# Designing a minibinder against a Penicillium salamii serine hydrolase domain-containing protein

The target is a serine hydrolase domain-containing protein from Penicillium salamii.

Target sequence: MKQFMLPEEPTFAYCTPTKPETCANAIHDLEEFLEIEGPYDGIIGFSLGANFALSWMINKIQKNGNCGQLPFKVGIFFSTADRLLECKETPEKFVAPWNPVEIDGIIDIPTAHIWGTADSHRANSQLASLACDEDNRSIFVHDRGHEVPISAENVISAAKVINRAIARAQGFN

Starting binder sequence: MSIRFRYRRRDRRGNSLDRGVIELRDGDDSFRLALLRFDRDMDEDDRQELLEPFIRIFRNLRDDDDDRFIFLFDDDDD

Predicted complex (target, then binder):
């Protein structure tokens, strides 16, 4: 059995609601990465990486008061695993799941969402996709579990929705 | 179109990154995607296995036999 070894160093996976400072640190680390290592045209997330990317985008939109401030043209999300998180630093540090009604359709850049019917997190993947505007999102649901698609059929189908999202981001509609 | 995969273990300051970069190139144009995957810090072989599904998917963006998915897709794709 492969043993999961936790590193001592912080990772984006250390963002938890019970420790709000970890989420603030993860946000700062992502923003520093995007500034120093960028620019990027889009973002891809898998599982908790998708949760973090979506949560960060929503918090950025809410902080700026409009949707046009995102540094990405496209988002691609696989198997989003949990509720999307609100992370505030003022007046006091606070982390909690967003109310889905408050964030419905708030992300208006093109997005692609891929998840599996056999994934125990599938309800969260579907719910998270609703934070993205219906007219700009593309969805592929496969018949497997918590994974990035590996079968030839599912790989082709995932590529189709991803290509549609990228084409929209490049102005090809 | 060519596709390049790059995986960065650390940023320029040495902080853990555990992410990749996928770059789609079509002539002089490029489209860069940041990949966030927070599974864990692994050796190179384990990271390649984690990246393989993404590689397979993005290689299918280059299927010249399927015009419905190339960057010329528009509103009149009846």
């Amino acid at each position: 059995m492969k043993q999961f070894m936790l590193p001592e160093e912080p990772t984006f996976a250390y963002c938890t609601p019970t420790k709000p400072e970890t989420c603030a640190n993860a946000i700062h680390d992502l923003e520093e990465f995007l500034e120093i290592e960028g620019p990027y045209d889009g973002i891809i997330g898998f599982s908790l990486g998708a949760n973090f990317a979506l949560s960060w985008m929503i918090n950025k939109i809410q902080k700026n008061g409009n949707c046009g401030q995102l540094p990405f043209k496209v988002g691609i999300f696989f198997s989003t695993a949990d509720r999307l998180l609100e992370c505030k630093e003022t007046p006091e540090k606070f982390v909690a799941p967003w109310n889905p009604v408050e964030i419905d359709g708030i992300i208006d850049i093109p997005t692609a969402h891929i998840w599996g019917t056999a994934d125990s997190h599938r309800a969260n993947s579907q719910l998270a996709s609703l934070a993205c505007d219906e007219d700009n999102r593309s969805i592929f649901v496969h018949d497997r579990g918590h994974e990035v698609p590996i079968s030839a059929e599912n790989v082709i189908s995932a590529a189709k929705v991803i290509n549609r999202a990228i084409a929209r981001a490049q102005g090809f509609n | 179109m060519s596709i390049r995969f790059r995986y960065r273990r650390r940023d320029r300051r040495g902080n853990s990154l555990d992410r990749g970069v996928i770059e789609l190139r079509d002539g002089d144009d490029s489209f860069r995607l940041a990949l966030l995957r927070f599974d864990r810090d692994m050796d190179e072989d384990d990271r390649q296995e984690l990246l393989e599904p993404f590689i397979r998917i993005f290689r299918n963006l280059r299927d010249d036999d399927d015009d419905r998915f190339i960057f010329l897709f528009d509103d009149d794709d009846d």

All structures and binding effects described here were computed, and none was measured.

## The periphery and the helix

The first design changed the starting binder's Arg13 to His, Leu24 to Phe and Phe69 to Asn. With these mutations introduced, predicted affinity held about steady. His13 gave up a loop salt bridge to the target's Glu32, position 24 still only grazed the target's Ile166, and position 69 had no lasting contact either way. The salt bridge seemed dispensable, and the starting binder remained the parent sequence.

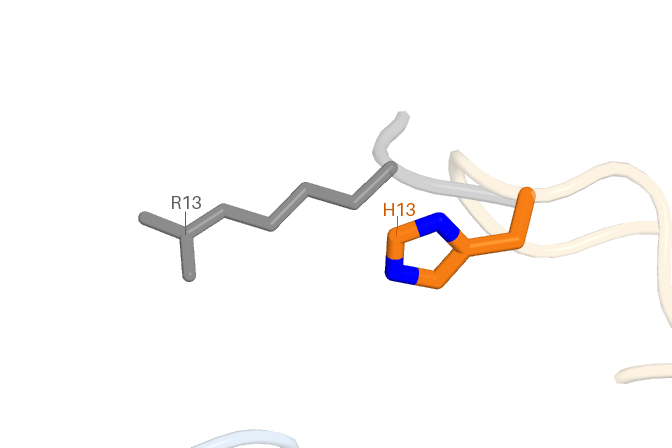
Arg13 to His, with the old binder laid onto the new pose; close-ups show old side chains in gray, new ones in orange and target residues in blue, though none is near enough here. These views use one predicted model apiece and draw its polar contacts as dashes; the description keeps to bonds found in a majority of the models.

In the model, Arg56 to Trp and Ile57 to Met, both in the binder's first helix, appeared to weaken binding. Trp56 still lay against the target's Val155 but lost arginine's hydrogen bond to the Ile150 backbone. Met57 kept isoleucine's hydrophobic partners and also reached the target's Pro149 and Ile162. Touching more residues did not ensure a better fit, and the pair was dropped.

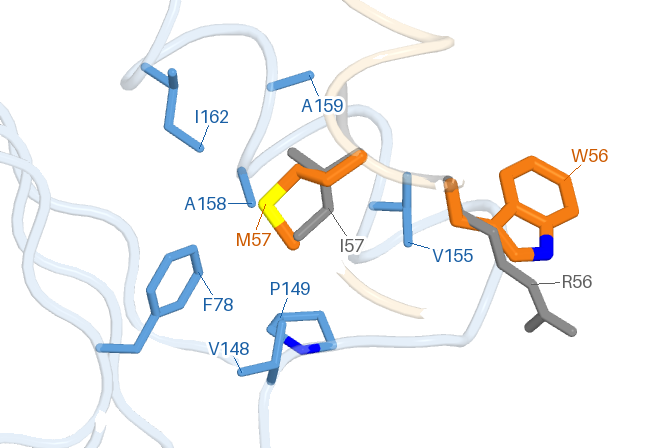
Arg56 to Trp and Ile57 to Met, near the target's Phe78, Val155, Ala158 and Ile162.

## The third strand and its neighbors

Changing Arg32 to Tyr and Asn60 to Tyr made computed binding deteriorate relative to the parent sequence. Arg32, in the binder's third strand, had paired backbone to backbone with the target's Asp41 and Gly42. Tyr32 lost those bonds, the pose shifted, and the binder's Leu36 lost its backbone bond to the target's Phe46. The disturbed pairing probably outweighed Tyr60's closer packing on the target's Val155, Ile156 and Ala159.

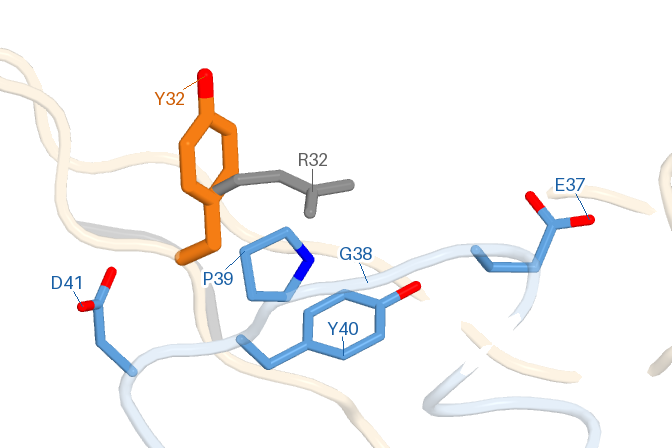
Arg32 to Tyr, beside the target's Pro39, Tyr40 and Asp41.

The sequence containing Ala34 to Ile and Arg37 to Trp was predicted to bind more tightly. Ile34 preserved the strand's backbone bonds to the target's Gly42 and Ile44, and extended its packing from Tyr40 to Phe33, Ile43 and Phe72. A branched hydrophobic side chain suits both a strand and such oily surroundings. In the following loop, Trp37 traded packing on the target's Phe46 for backbone hydrogen bonds with Tyr14 and Gly49. Either mutation may have helped, and both entered the parent sequence.

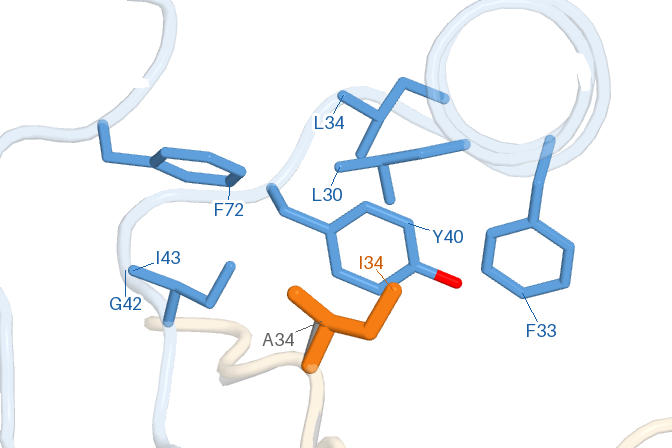
Ala34 to Ile, among the target's Phe33, Tyr40, Ile43 and Phe72.

With Phe31 to His and Glu49 to Leu introduced, modelled affinity fell. Phe31, on the third strand, had rested against the target's Asp41, Val74, Ile166 and Gln170. The more polar histidine hydrogen-bonded to Asp41 but left the others. Leu49's new packing on the target's Lys2 and Phe4 apparently could not compensate, and neither mutation was kept.

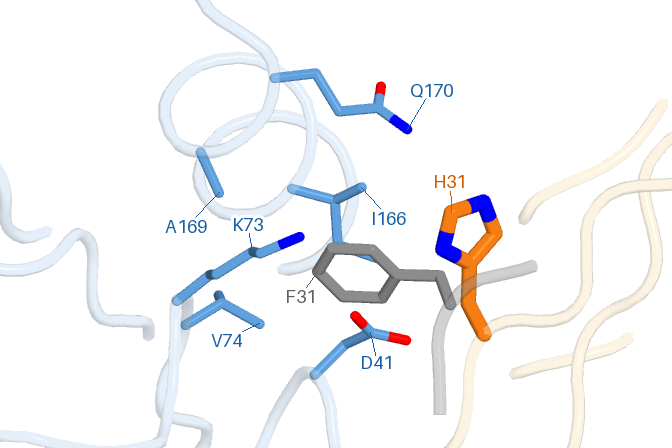
Phe31 to His, near the target's Asp41, Val74, Ile166 and Gln170.

## Loops, helix and outer strands

In the model, Arg6 to Gln, Arg19 to Lys and Phe38 to Pro appeared to leave the binder better at binding. Position 6 stayed off the interface, while Lys19 added the target's Leu30 to an existing contact with Phe33. Pro38 kept the target's Phe4 and Phe46 as partners but lost Ser47. Proline may have stiffened its loop, although no mutation was tested alone. All three joined the parent sequence.

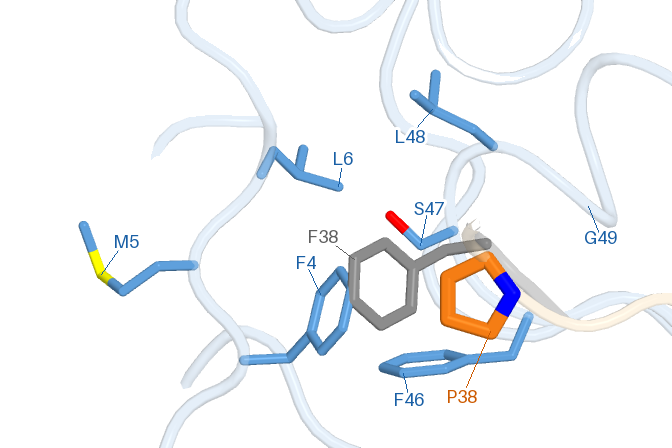
Phe38 to Pro, near the target's Phe4, Phe46 and Ser47.

After Ile22 to Asn and Ile57 to Leu, predicted binding deteriorated sharply. Ile22, in the second strand, had only brushed the target's Ile44, so the polar asparagine may have mattered more to the binder's own fold. Leu57 kept the target's Phe78 and Val155 but exchanged Ala158 and Ala159 for Ile162. The binder's Arg8, Arg12 and Arg13 also lost salt bridges. As with methionine, isoleucine's shape might fit position 57 better, but both replacements had companions. The parent sequence stood.

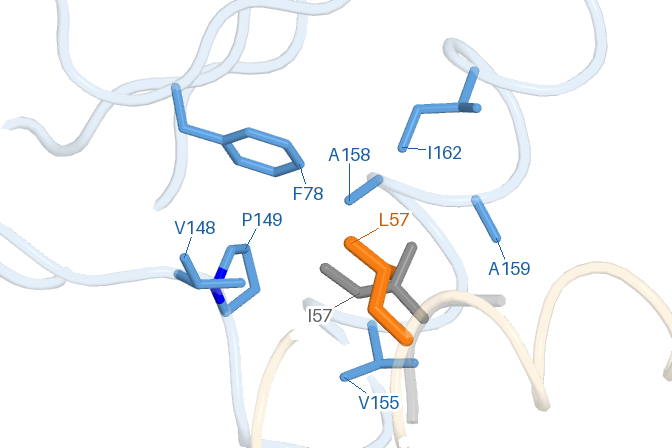
Ile57 to Leu, among the target's Phe78, Val155, Ala158, Ala159 and Ile162.

The sequence containing Arg4 to Tyr and Phe71 to Leu bound more tightly in the prediction. Neither strand position had a lasting target contact before or after, so direct contacts do not explain the gain. Elsewhere, the binder's Arg12 gained hydrogen bonds to the backbone of the target's Glu37 and Gly38, while Arg13 lost its salt bridge and Arg56 its hydrogen bond. This design became the parent sequence.

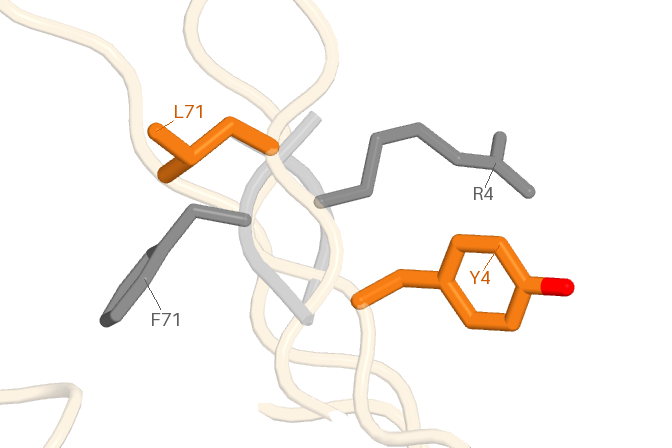
Arg4 to Tyr and Phe71 to Leu, with the old binder laid onto the new pose and no target residue near enough to draw.

With Arg32 to Asn and Arg40 to Trp introduced, computed affinity dropped, and the pair was discarded. Unlike tyrosine, Asn32 preserved the strand pairing and the packing on the target's Tyr40. Trp40 left the target's Tyr14 for Phe4, and the binder's Asp18 came near the like-charged Asp29 of the target. Either change could have hurt, but new salt bridges also formed, leaving the cause unclear.

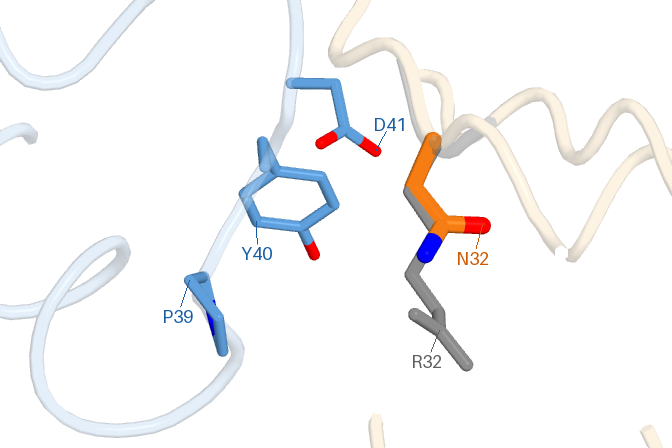
Arg32 to Asn, beside the target's Pro39, Tyr40 and Asp41.

Glu49 to Pro and Pro53 to Phe appeared to make the modelled binder worse at binding, and were not kept. Pro49 scarcely reached the target. Pro53 had sat against the target's Val148 and Ile150, whereas Phe53 met Phe78, Val148 and Pro149. The binder's Phe54 lost the target's Val148 and Arg56 lost Ile150, suggesting that the bulky ring displaced its helix neighbors.

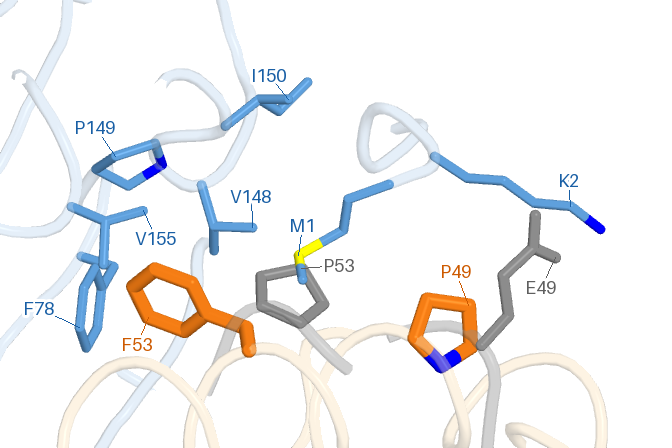
Glu49 to Pro and Pro53 to Phe, with the target's Met1, Lys2, Phe78, Val148, Pro149 and Ile150.

Changing Pro38 to Glu and Arg40 to Asp worsened predicted binding relative to the parent sequence. Glu38 left the target's Phe46 for Tyr14, and Asp40 lost arginine's contact with Tyr14. Carboxylates are costly to remove from water, so they probably suited this aromatic patch poorly. Both were dropped.

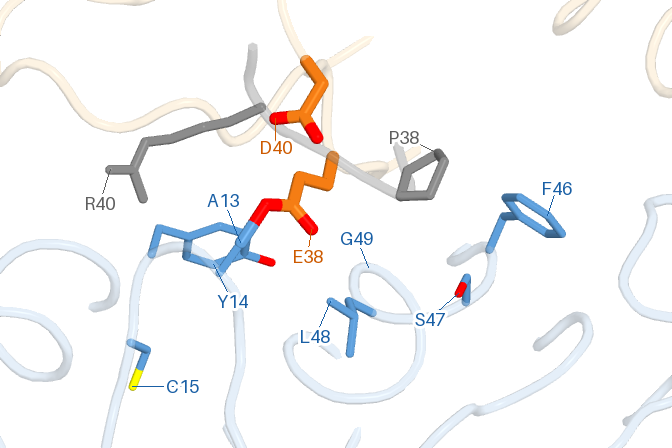
Pro38 to Glu and Arg40 to Asp, near the target's Tyr14 and Phe46.

## Around the target's Glu37 and Asp41

The sequence containing Lys19 to Arg and Phe31 to Arg was expected to bind more loosely, and was set aside. Arg19 lost the target's Leu30 again. Arg31 touched the target's Asp41 and Gln170 but, like histidine, abandoned Val74 and Ile166. Together, these designs suggested that position 31 needs a hydrophobic group despite the nearby acid.

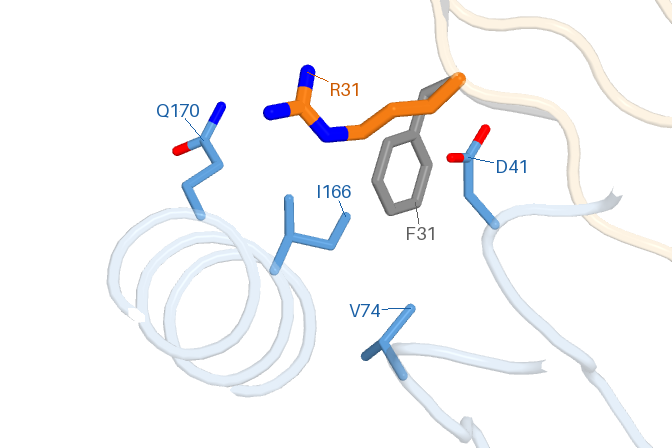
Phe31 to Arg, near the target's Asp41, Val74, Ile166 and Gln170.

With Asp11 to Arg and Trp37 to Val introduced, predicted affinity declined. Replacing Asp11 removed a like-charge approach to the target's Glu37, but Arg11 found no steady partner, and the binder's Arg12 lost its bonds to Glu37. Val37 lost the backbone hydrogen bond with the target's Tyr14. These losses apparently outweighed the relieved repulsion, and the parent sequence stayed.

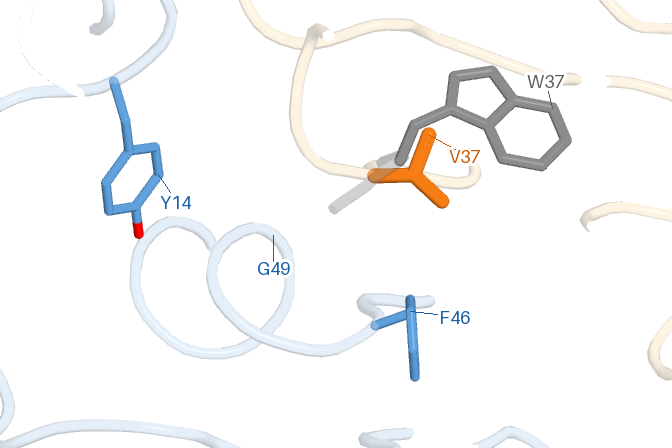
Trp37 to Val, near the target's Tyr14, Phe46 and Gly49.

In the model, Leu33 to Arg and Leu61 to Gln left the binder far worse at binding. Leu33 had packed on the target's Gly42 and Ile44. The pose shifted, and Arg33 took over backbone bonds formerly made by Arg32, as if the strand had slipped by one residue to keep the charge off a hydrophobic surface. In the helix, Gln61 kept the target's Ile162 but lost Ala159 and Asn163. Neither was carried forward.

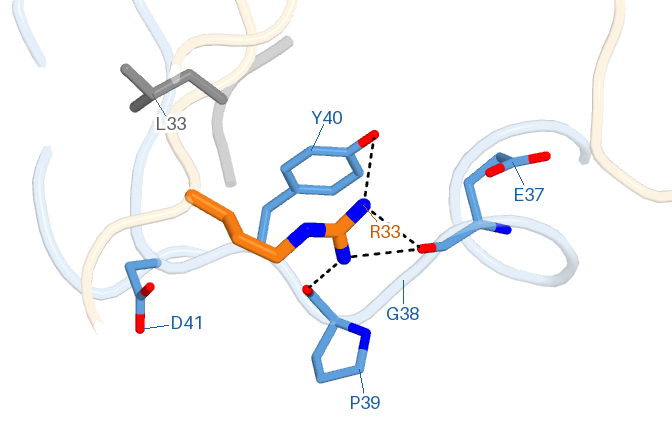
Leu33 to Arg, with the old binder laid onto the new pose, beside the target's Glu37 through Asp41.

After Asp11 to Glu and Arg12 to Lys, computed binding deteriorated. Both mutations preserved charge, yet neither residue kept a steady target contact. Arg12 had hydrogen-bonded to the backbone of the target's Ile36, Glu37 and Gly38. Its guanidinium group can span several carbonyls, which lysine's single amine probably could not match. The pair was dropped.

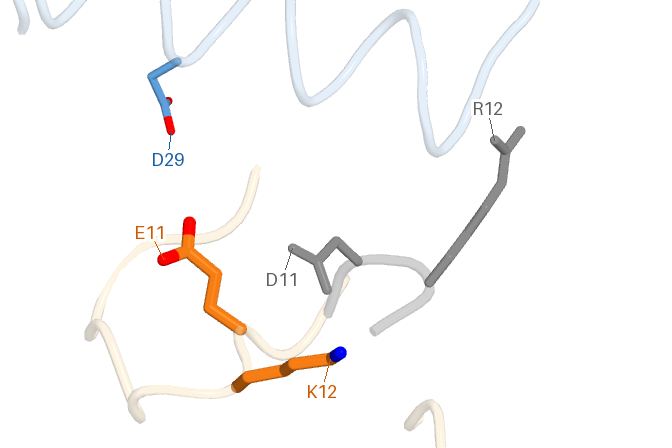
Asp11 to Glu and Arg12 to Lys, with the target's Asp29.

## What this target wants from a binder

The best design was the eighth, carrying Tyr4, Gln6, Lys19, Ile34, Trp37, Pro38 and Leu71. It was predicted to bind far better than the starting binder, with a confidently modelled interface.

Final sequence: MSIYFQYRRRDRRGNSLDKGVIELRDGDDSFRLILLWPDRDMDEDDRQELLEPFIRIFRNLRDDDDDRFILLFDDDDD

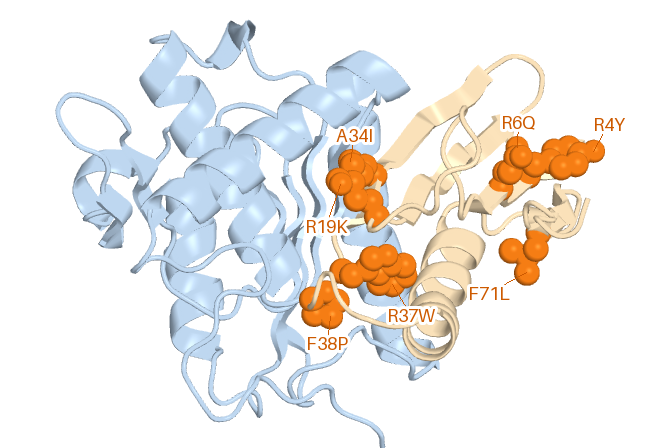
The final complex, with the target in pale blue, the binder in pale orange and side chains that differ from the start as orange spheres.

The predictions favor a binder strand whose residues 32, 34 and 36 pair with the target's backbone from Asp41 to Phe46, with hydrophobic side chains at 31 and 33 through 36. They also favor a hydrophobic helix face, comprising a compact Pro53, Phe54, Ile57, Phe58 and Leu61, against the target's Ile44, Phe78 and the stretch from Val148 to Asn163. In the binder's loops, they favor Arg12 for backbone hydrogen bonds, Lys19 against the target's Leu30 and Phe33, and Trp37, Pro38 and Arg40 at its Tyr14 and Phe46.

The predictions disfavor polar or charged replacements at 22, 31, 33 and 61, acids at 38 and 40, bulk at 53, and anything that disturbs the strand pairing. Because mutations always came in groups, each single-position preference remains an inference.